The binder covered a mostly helical surface of FliS, a flagellar secretion chaperone from Chengkuizengella, where nonpolar side chains mixed with charged and polar ones. The starting design was a 71-residue minibinder with two helices. All structures and binding outcomes here came from a prediction model, and none was measured.

Target sequence: MYQNQQNKYLQTSIQTASPAKLLIMLYDGAIKFSKLAIAAIEDKNFEAANTNIVKVQNIINEFMVTLDQKADIAKDLMKLYEYIMHRTTEANMKKDVQIIEEVIDFLQQLKETWVEASKSLNKESKEIQYG

Starting binder: MLLDELTEEEREAARAAIYLFLRRVLPDSSDAESKRAIKRIKEINKRAQELKKKKKKKKKKGGKKGGKKKK

## Design 1: Leu3Val

Binder Leu3, in the N-terminal loop, lay against target Leu26 and Ile59. Leu3Val likely left complex formation unaffected, by the model's estimate, and was not kept. Valine still met target Leu26, which may have been enough without Ile59.

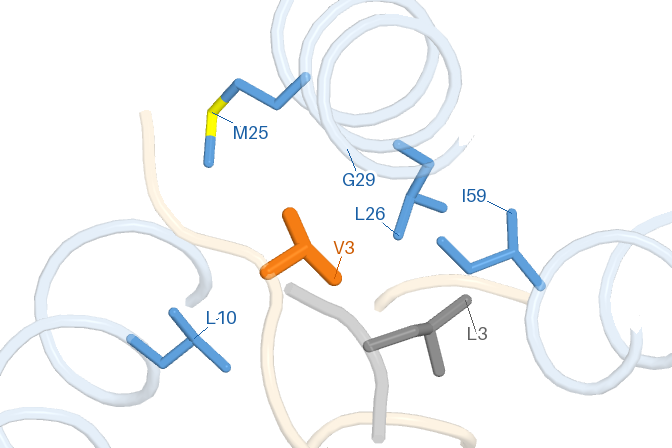
Leu3Val near target Met25, Leu26 and Ile59, with the old side chain gray, the new one orange and target residues blue. These views use one predicted model apiece and draw its polar contacts as dashes; the description keeps to bonds found in a majority of the models.

## Design 2: Lys64Asn

Lys64, in the binder's tail, had no lasting contact with FliS. With Lys64Asn, the binder matched the starting design in predicted binding, and the edit was dropped. Asparagine found no partner either.

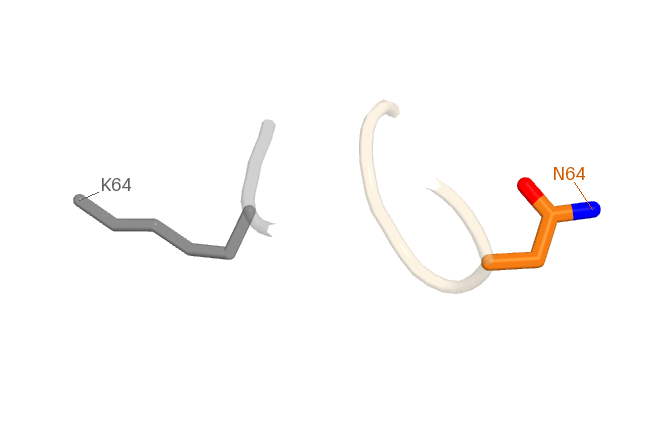
Lys64Asn, with no target residue close enough to draw.

## Design 3: Glu33Met

Glu33, in the binder's second helix, touched target Ser120 and hydrogen-bonded to its backbone. The Glu33Met variant was predicted to bind neither more strongly nor more weakly, and was set aside. Methionine rested against target Ala117 and Ser120, perhaps offsetting the hydrogen bonds to Ser120 lost here and at binder Asp31.

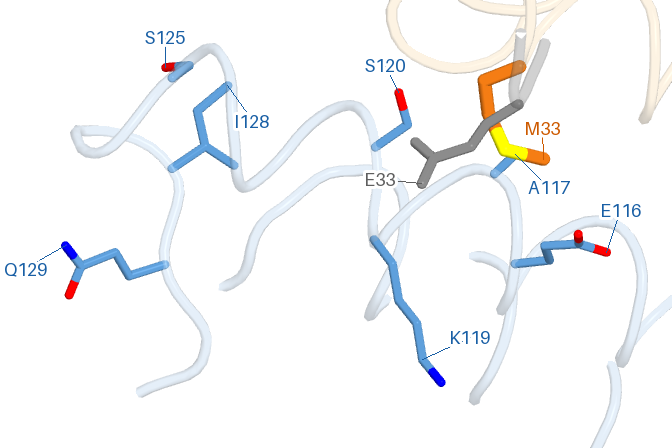
Glu33Met near target Glu116, Ala117, Lys119 and Ser120.

## Design 4: Ala48Glu

Ala48, in the binder's second helix, sat against target Tyr83 and Phe106. The computed call on Ala48Glu was worse, so alanine stayed. The complex could no longer be placed with confidence. A carboxylate is costly to strip of water, and probably suited this aromatic patch poorly.

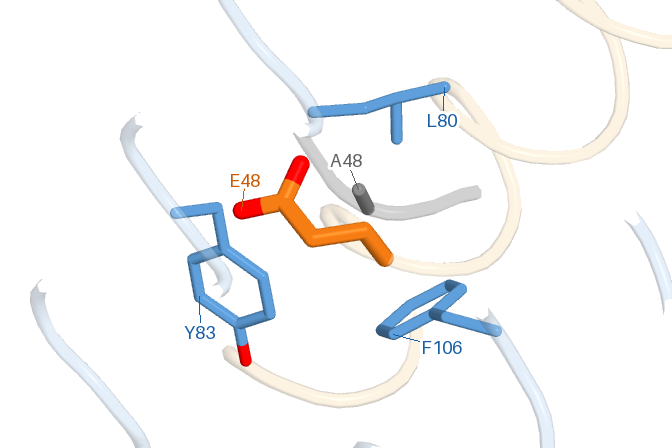
Ala48Glu beside target Leu80, Tyr83 and Phe106.

## Design 5: Lys65Gly

Binder Lys65, another tail residue, made no consistent target contact. The predicted outcome of Lys65Gly was no real change in binding, and it was not retained. Glycine also stayed clear, and a new salt bridge between binder Lys55 and target Glu90 brought no evident benefit.

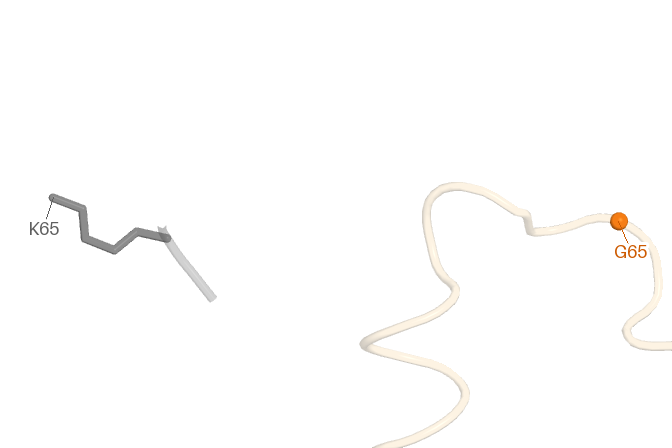
Lys65Gly, with no target residue within drawing range.

## Design 6: Leu2Asp

Leu2, in the binder's N-terminal loop, only grazed target Lys32 and Phe33. Swapping in aspartate was expected to give a stronger binder, and this became the best design so far.

Asp2 leaned on target Phe33 and formed a salt bridge with target Lys55. Binder Met1 gained a backbone hydrogen bond with target Met25 and contact with Leu26, while binder Leu3 reached target Asn58. The charge pair probably helped seat the loop, outweighing losses that included the salt bridge from binder Lys42 to target Asp76.

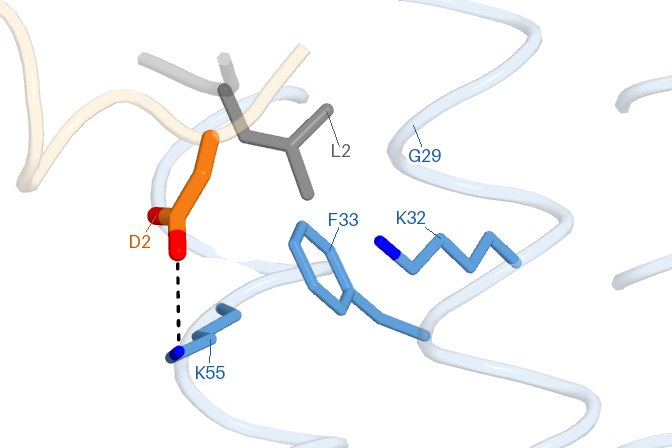
Leu2Asp among target Gly29, Lys32, Phe33 and Lys55.

## Design 7: Leu3Ala

Binder Leu3 now touched target Leu26, Asn58, Ile59 and Glu62. Leu3Ala was predicted to disfavor complex formation relative to the Leu2Asp design, and was discarded. Alanine held no stable contact, and the binder lost Met1's backbone hydrogen bond and Asp2's salt bridge. Since valine had been tolerated earlier, the loop seemed to need a nonpolar anchor larger than a methyl group.

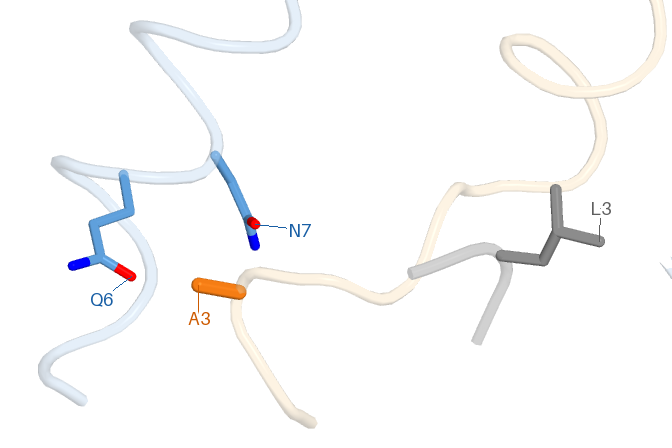
Leu3Ala near target Gln6 and Asn7, with the old binder laid onto the new pose.

## Design 8: Glu33His, Ile38Val, Asn45Ala

In the binder's second helix, Glu33 touched target Ser120, Ile38 touched target Ile73, and Asn45 hydrogen-bonded to target Asp76 and the Leu80 backbone. Carrying all three edits, the binder outperformed the best design so far in predicted binding, and replaced it.

His33 hydrogen-bonded to target Glu116 and lay against Lys119 and Ser120. Val38 kept target Ile73, while Ala45 touched Asp76 without hydrogen bonds. Removing a negative charge near target Glu116 may have helped, though methionine had done so without benefit. Histidine's hydrogen bond and alanine's helix preference were other possibilities, but no edit was isolated.

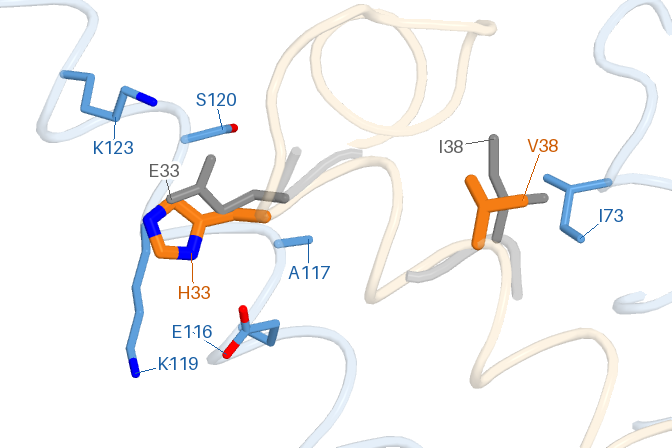
Glu33His and Ile38Val, with target Ile73, Glu116, Lys119 and Ser120.

## Design 9: Pro27Val

Pro27, late in the binder's first helix, had no regular target partner. The Pro27Val variant, built from the best design so far, was modelled as the stronger binder and was carried forward. Valine reached Ala71 in a target loop. That nonpolar contact may have helped, as may restoring the backbone NH that proline lacks.

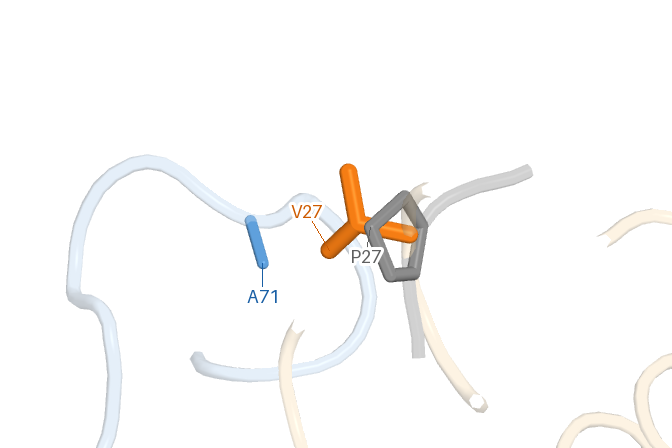
Pro27Val beside target Ala71.

## Design 10: Arg40Ala

Arg40, in the binder's second helix, rested on target Thr113. The predicted call on Arg40Ala was no difference, so arginine remained. Alanine only brushed target Thr113, but binder Ala37 met that residue and binder Arg23 paired with target Asp68, possibly compensating.

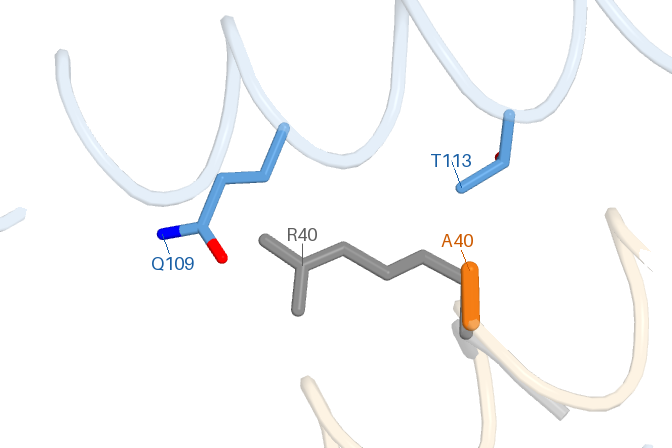
Arg40Ala near target Gln109 and Thr113.

## Design 11: Gln49Met

Gln49, in the same helix, scarcely reached target Lys79. The computed outcome of Gln49Met was essentially unchanged binding, and it was left out. Methionine lay against target Lys79 and Tyr83, but this extra contact apparently added little.

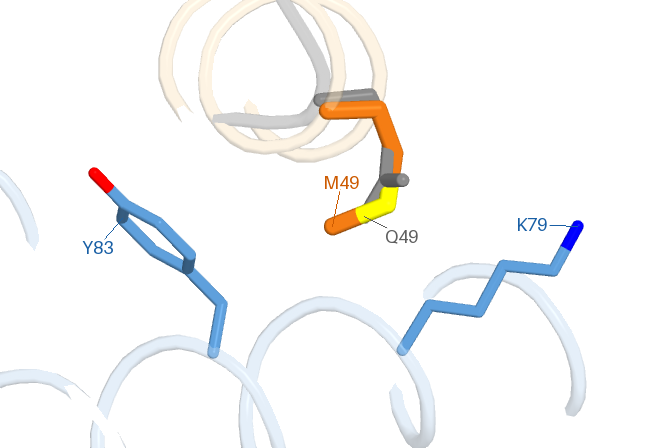
Gln49Met alongside target Lys79 and Tyr83.

## Design 12: Glu10Gln, Ala17Tyr, Lys52Phe

Binder Glu10 and Ala17, in the first helix, touched target Gln11 and Pro19 respectively, and binder Lys52, in the second, touched target Tyr83. Together the edits were expected to leave a weaker binder, and none was kept. Gln10 shifted to target Ile14, Tyr17 added target Leu22, and Phe52 added target His86. These contacts did not explain the loss, and no single edit could be blamed.

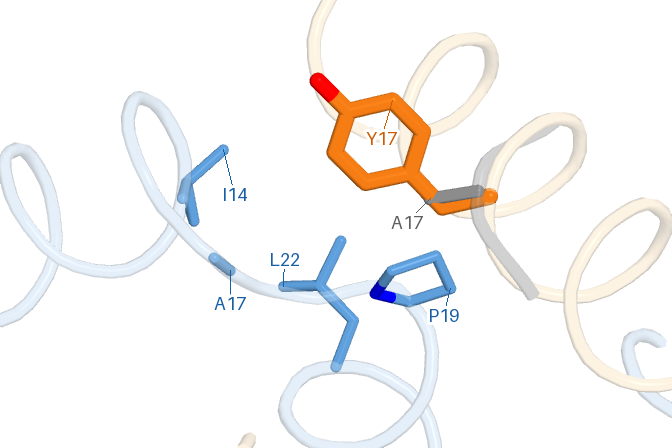
Binder edit Ala17Tyr, with target Ile14, Ala17, Pro19 and Leu22.

## Design 13: Val25Asn

Val25, in the binder's first helix, contacted target Ala117 and Leu121. Val25Asn had no clear effect on predicted complex formation, and valine stayed. Asparagine kept both contacts and hydrogen-bonded to target Ser120 and the Ala117 backbone, perhaps just repaying the cost of taking its amide out of water.

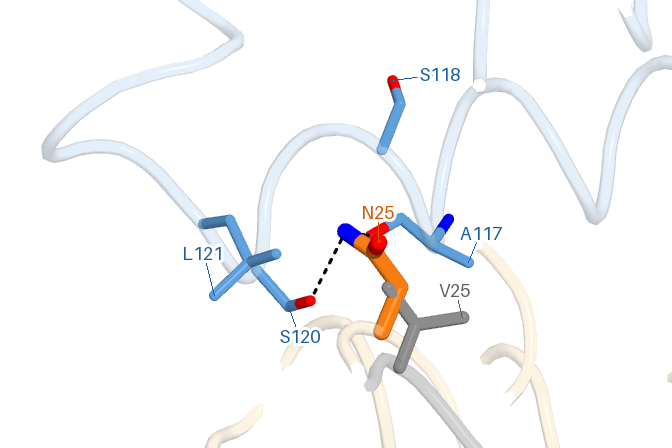
Val25Asn near target Ala117, Ser118, Ser120 and Leu121.

## Design 14: Ala14Ile, Lys42Arg, Ala48Leu

Binder Ala14, in the first helix, skimmed target Ile14 and Leu22. In the second, Lys42 touched target Ile73 and paired with Asp76, and Ala48 met target Tyr83 and Phe106. The edited binder matched the best design so far in predicted binding, and was not adopted.

The new isoleucine settled against target Ile14 and Leu22, and Leu48 added target Leu80, but Arg42 lacked the salt bridge. Gains and losses may have cancelled. Leucine's apparent tolerance at position 48 suggested that glutamate's problem had been charge more than size.

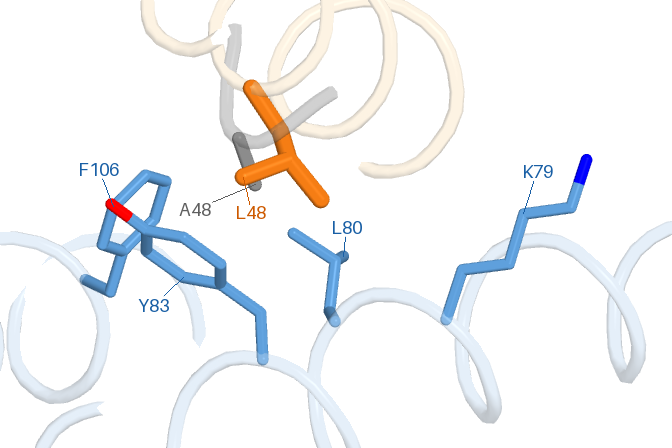
Ala48Leu among target Lys79, Leu80, Tyr83 and Phe106.

## Design 15: Met1Phe, Arg23Tyr, Arg36Lys

Binder Met1 touched target Ile14, Met25 and Leu26, with a backbone hydrogen bond to Met25. Arg23, in the first helix, grazed target Asp68, and Arg36, in the second, formed a salt bridge with target Glu116. Compared with the best design so far, this variant was the weaker binder in the model, and was dropped.

Phe1 traded target Ile14 for Leu10 and lost the backbone bond, while binder Leu3 lost target Asn58. Tyr23 had no settled contact, and Lys36 kept the salt bridge. A rigid ring may have disturbed the N-terminal loop, though Met1Phe was never tried alone.

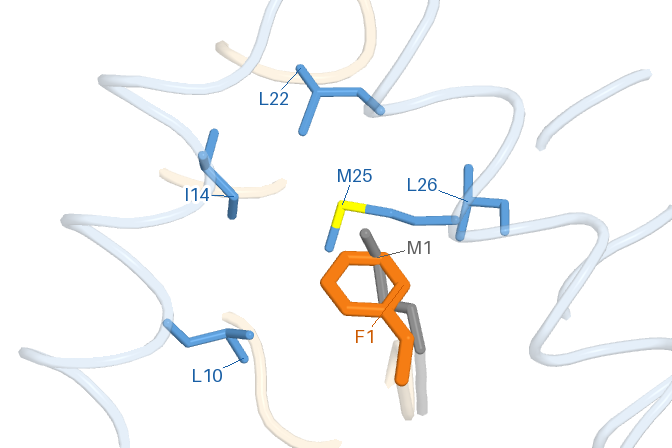
Met1Phe near target Leu10, Ile14, Met25 and Leu26.

## Design 16: Leu22Gln, Ile41Leu, Lys55Arg

Binder Leu22, in the first helix, touched target Trp114. In the second, Ile41 sat among target Ile73, Leu77, Thr113 and Trp114, and Lys55 lay against the like-charged target Arg87. The computed call on these edits was better, and all were kept.

Gln22 retained target Trp114, added Leu23 and hydrogen-bonded to Thr66. Leu41 kept the same neighbors. Arg55 remained near target Arg87 but hydrogen-bonded to Tyr83 and formed a salt bridge with Glu102. The added polar bonds plausibly helped, although the edits could not be credited separately.

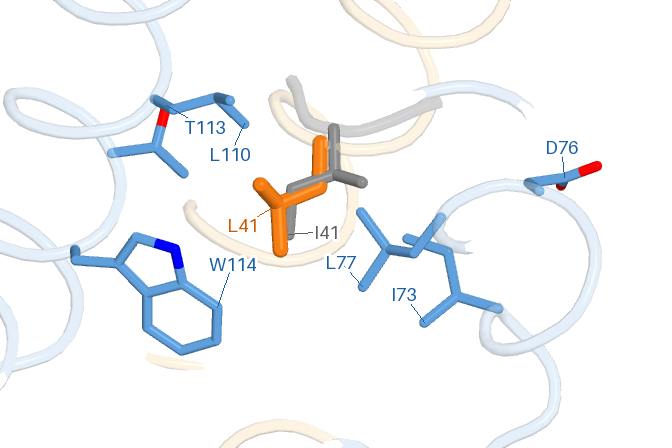
Ile41Leu among target Ile73, Leu77, Thr113 and Trp114.

## The best design and what the target wants

Design 16 was the best overall, carrying Leu2Asp, Leu22Gln, Pro27Val, Glu33His, Ile38Val, Ile41Leu, Asn45Ala and Lys55Arg. Its interface was modelled with confidence, and its predicted binding was far better than the starting design's.

Final binder: MDLDELTEEEREAARAAIYLFQRRVLVDSSDAHSKRAVKRLKEIAKRAQELKKKRKKKKKKGGKKGGKKKK

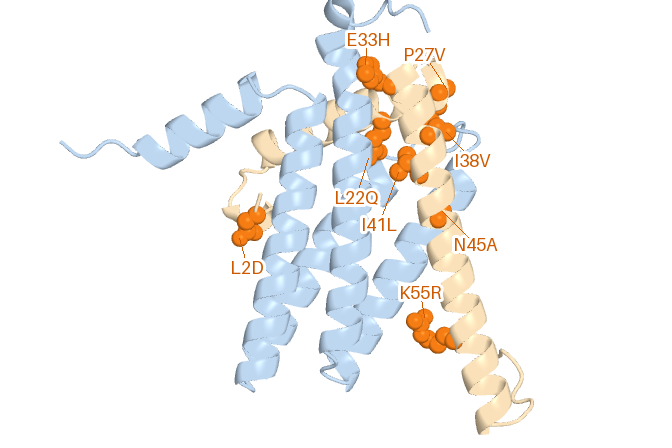
The final complex, with the target pale blue, the binder pale orange and side chains that differ from the start as orange spheres.

The predictions favored a nonpolar core. Binder Ile18, Phe21, Leu26 and Leu41 covered the region around target Leu23, Ile73 and Trp114, while binder Ile44, Ala48 and Leu51 covered target Phe106. Of these, only positions 41 and 48 were varied. Single edits supported aspartate at binder position 2, facing target Lys55, a branched nonpolar residue at position 3, and valine over proline at 27.

Polar side chains were favored where they found partners: binder Gln22 with target Thr66, His33 with target Glu116, and Arg55 with target Tyr83 and Glu102, though each arrived with other edits.

The predictions argued against glutamate at binder position 48, alanine at 3 and, less certainly, the two sets of edits that introduced aromatic rings. Tail edits made no difference, and added contact alone did not reliably improve predicted binding.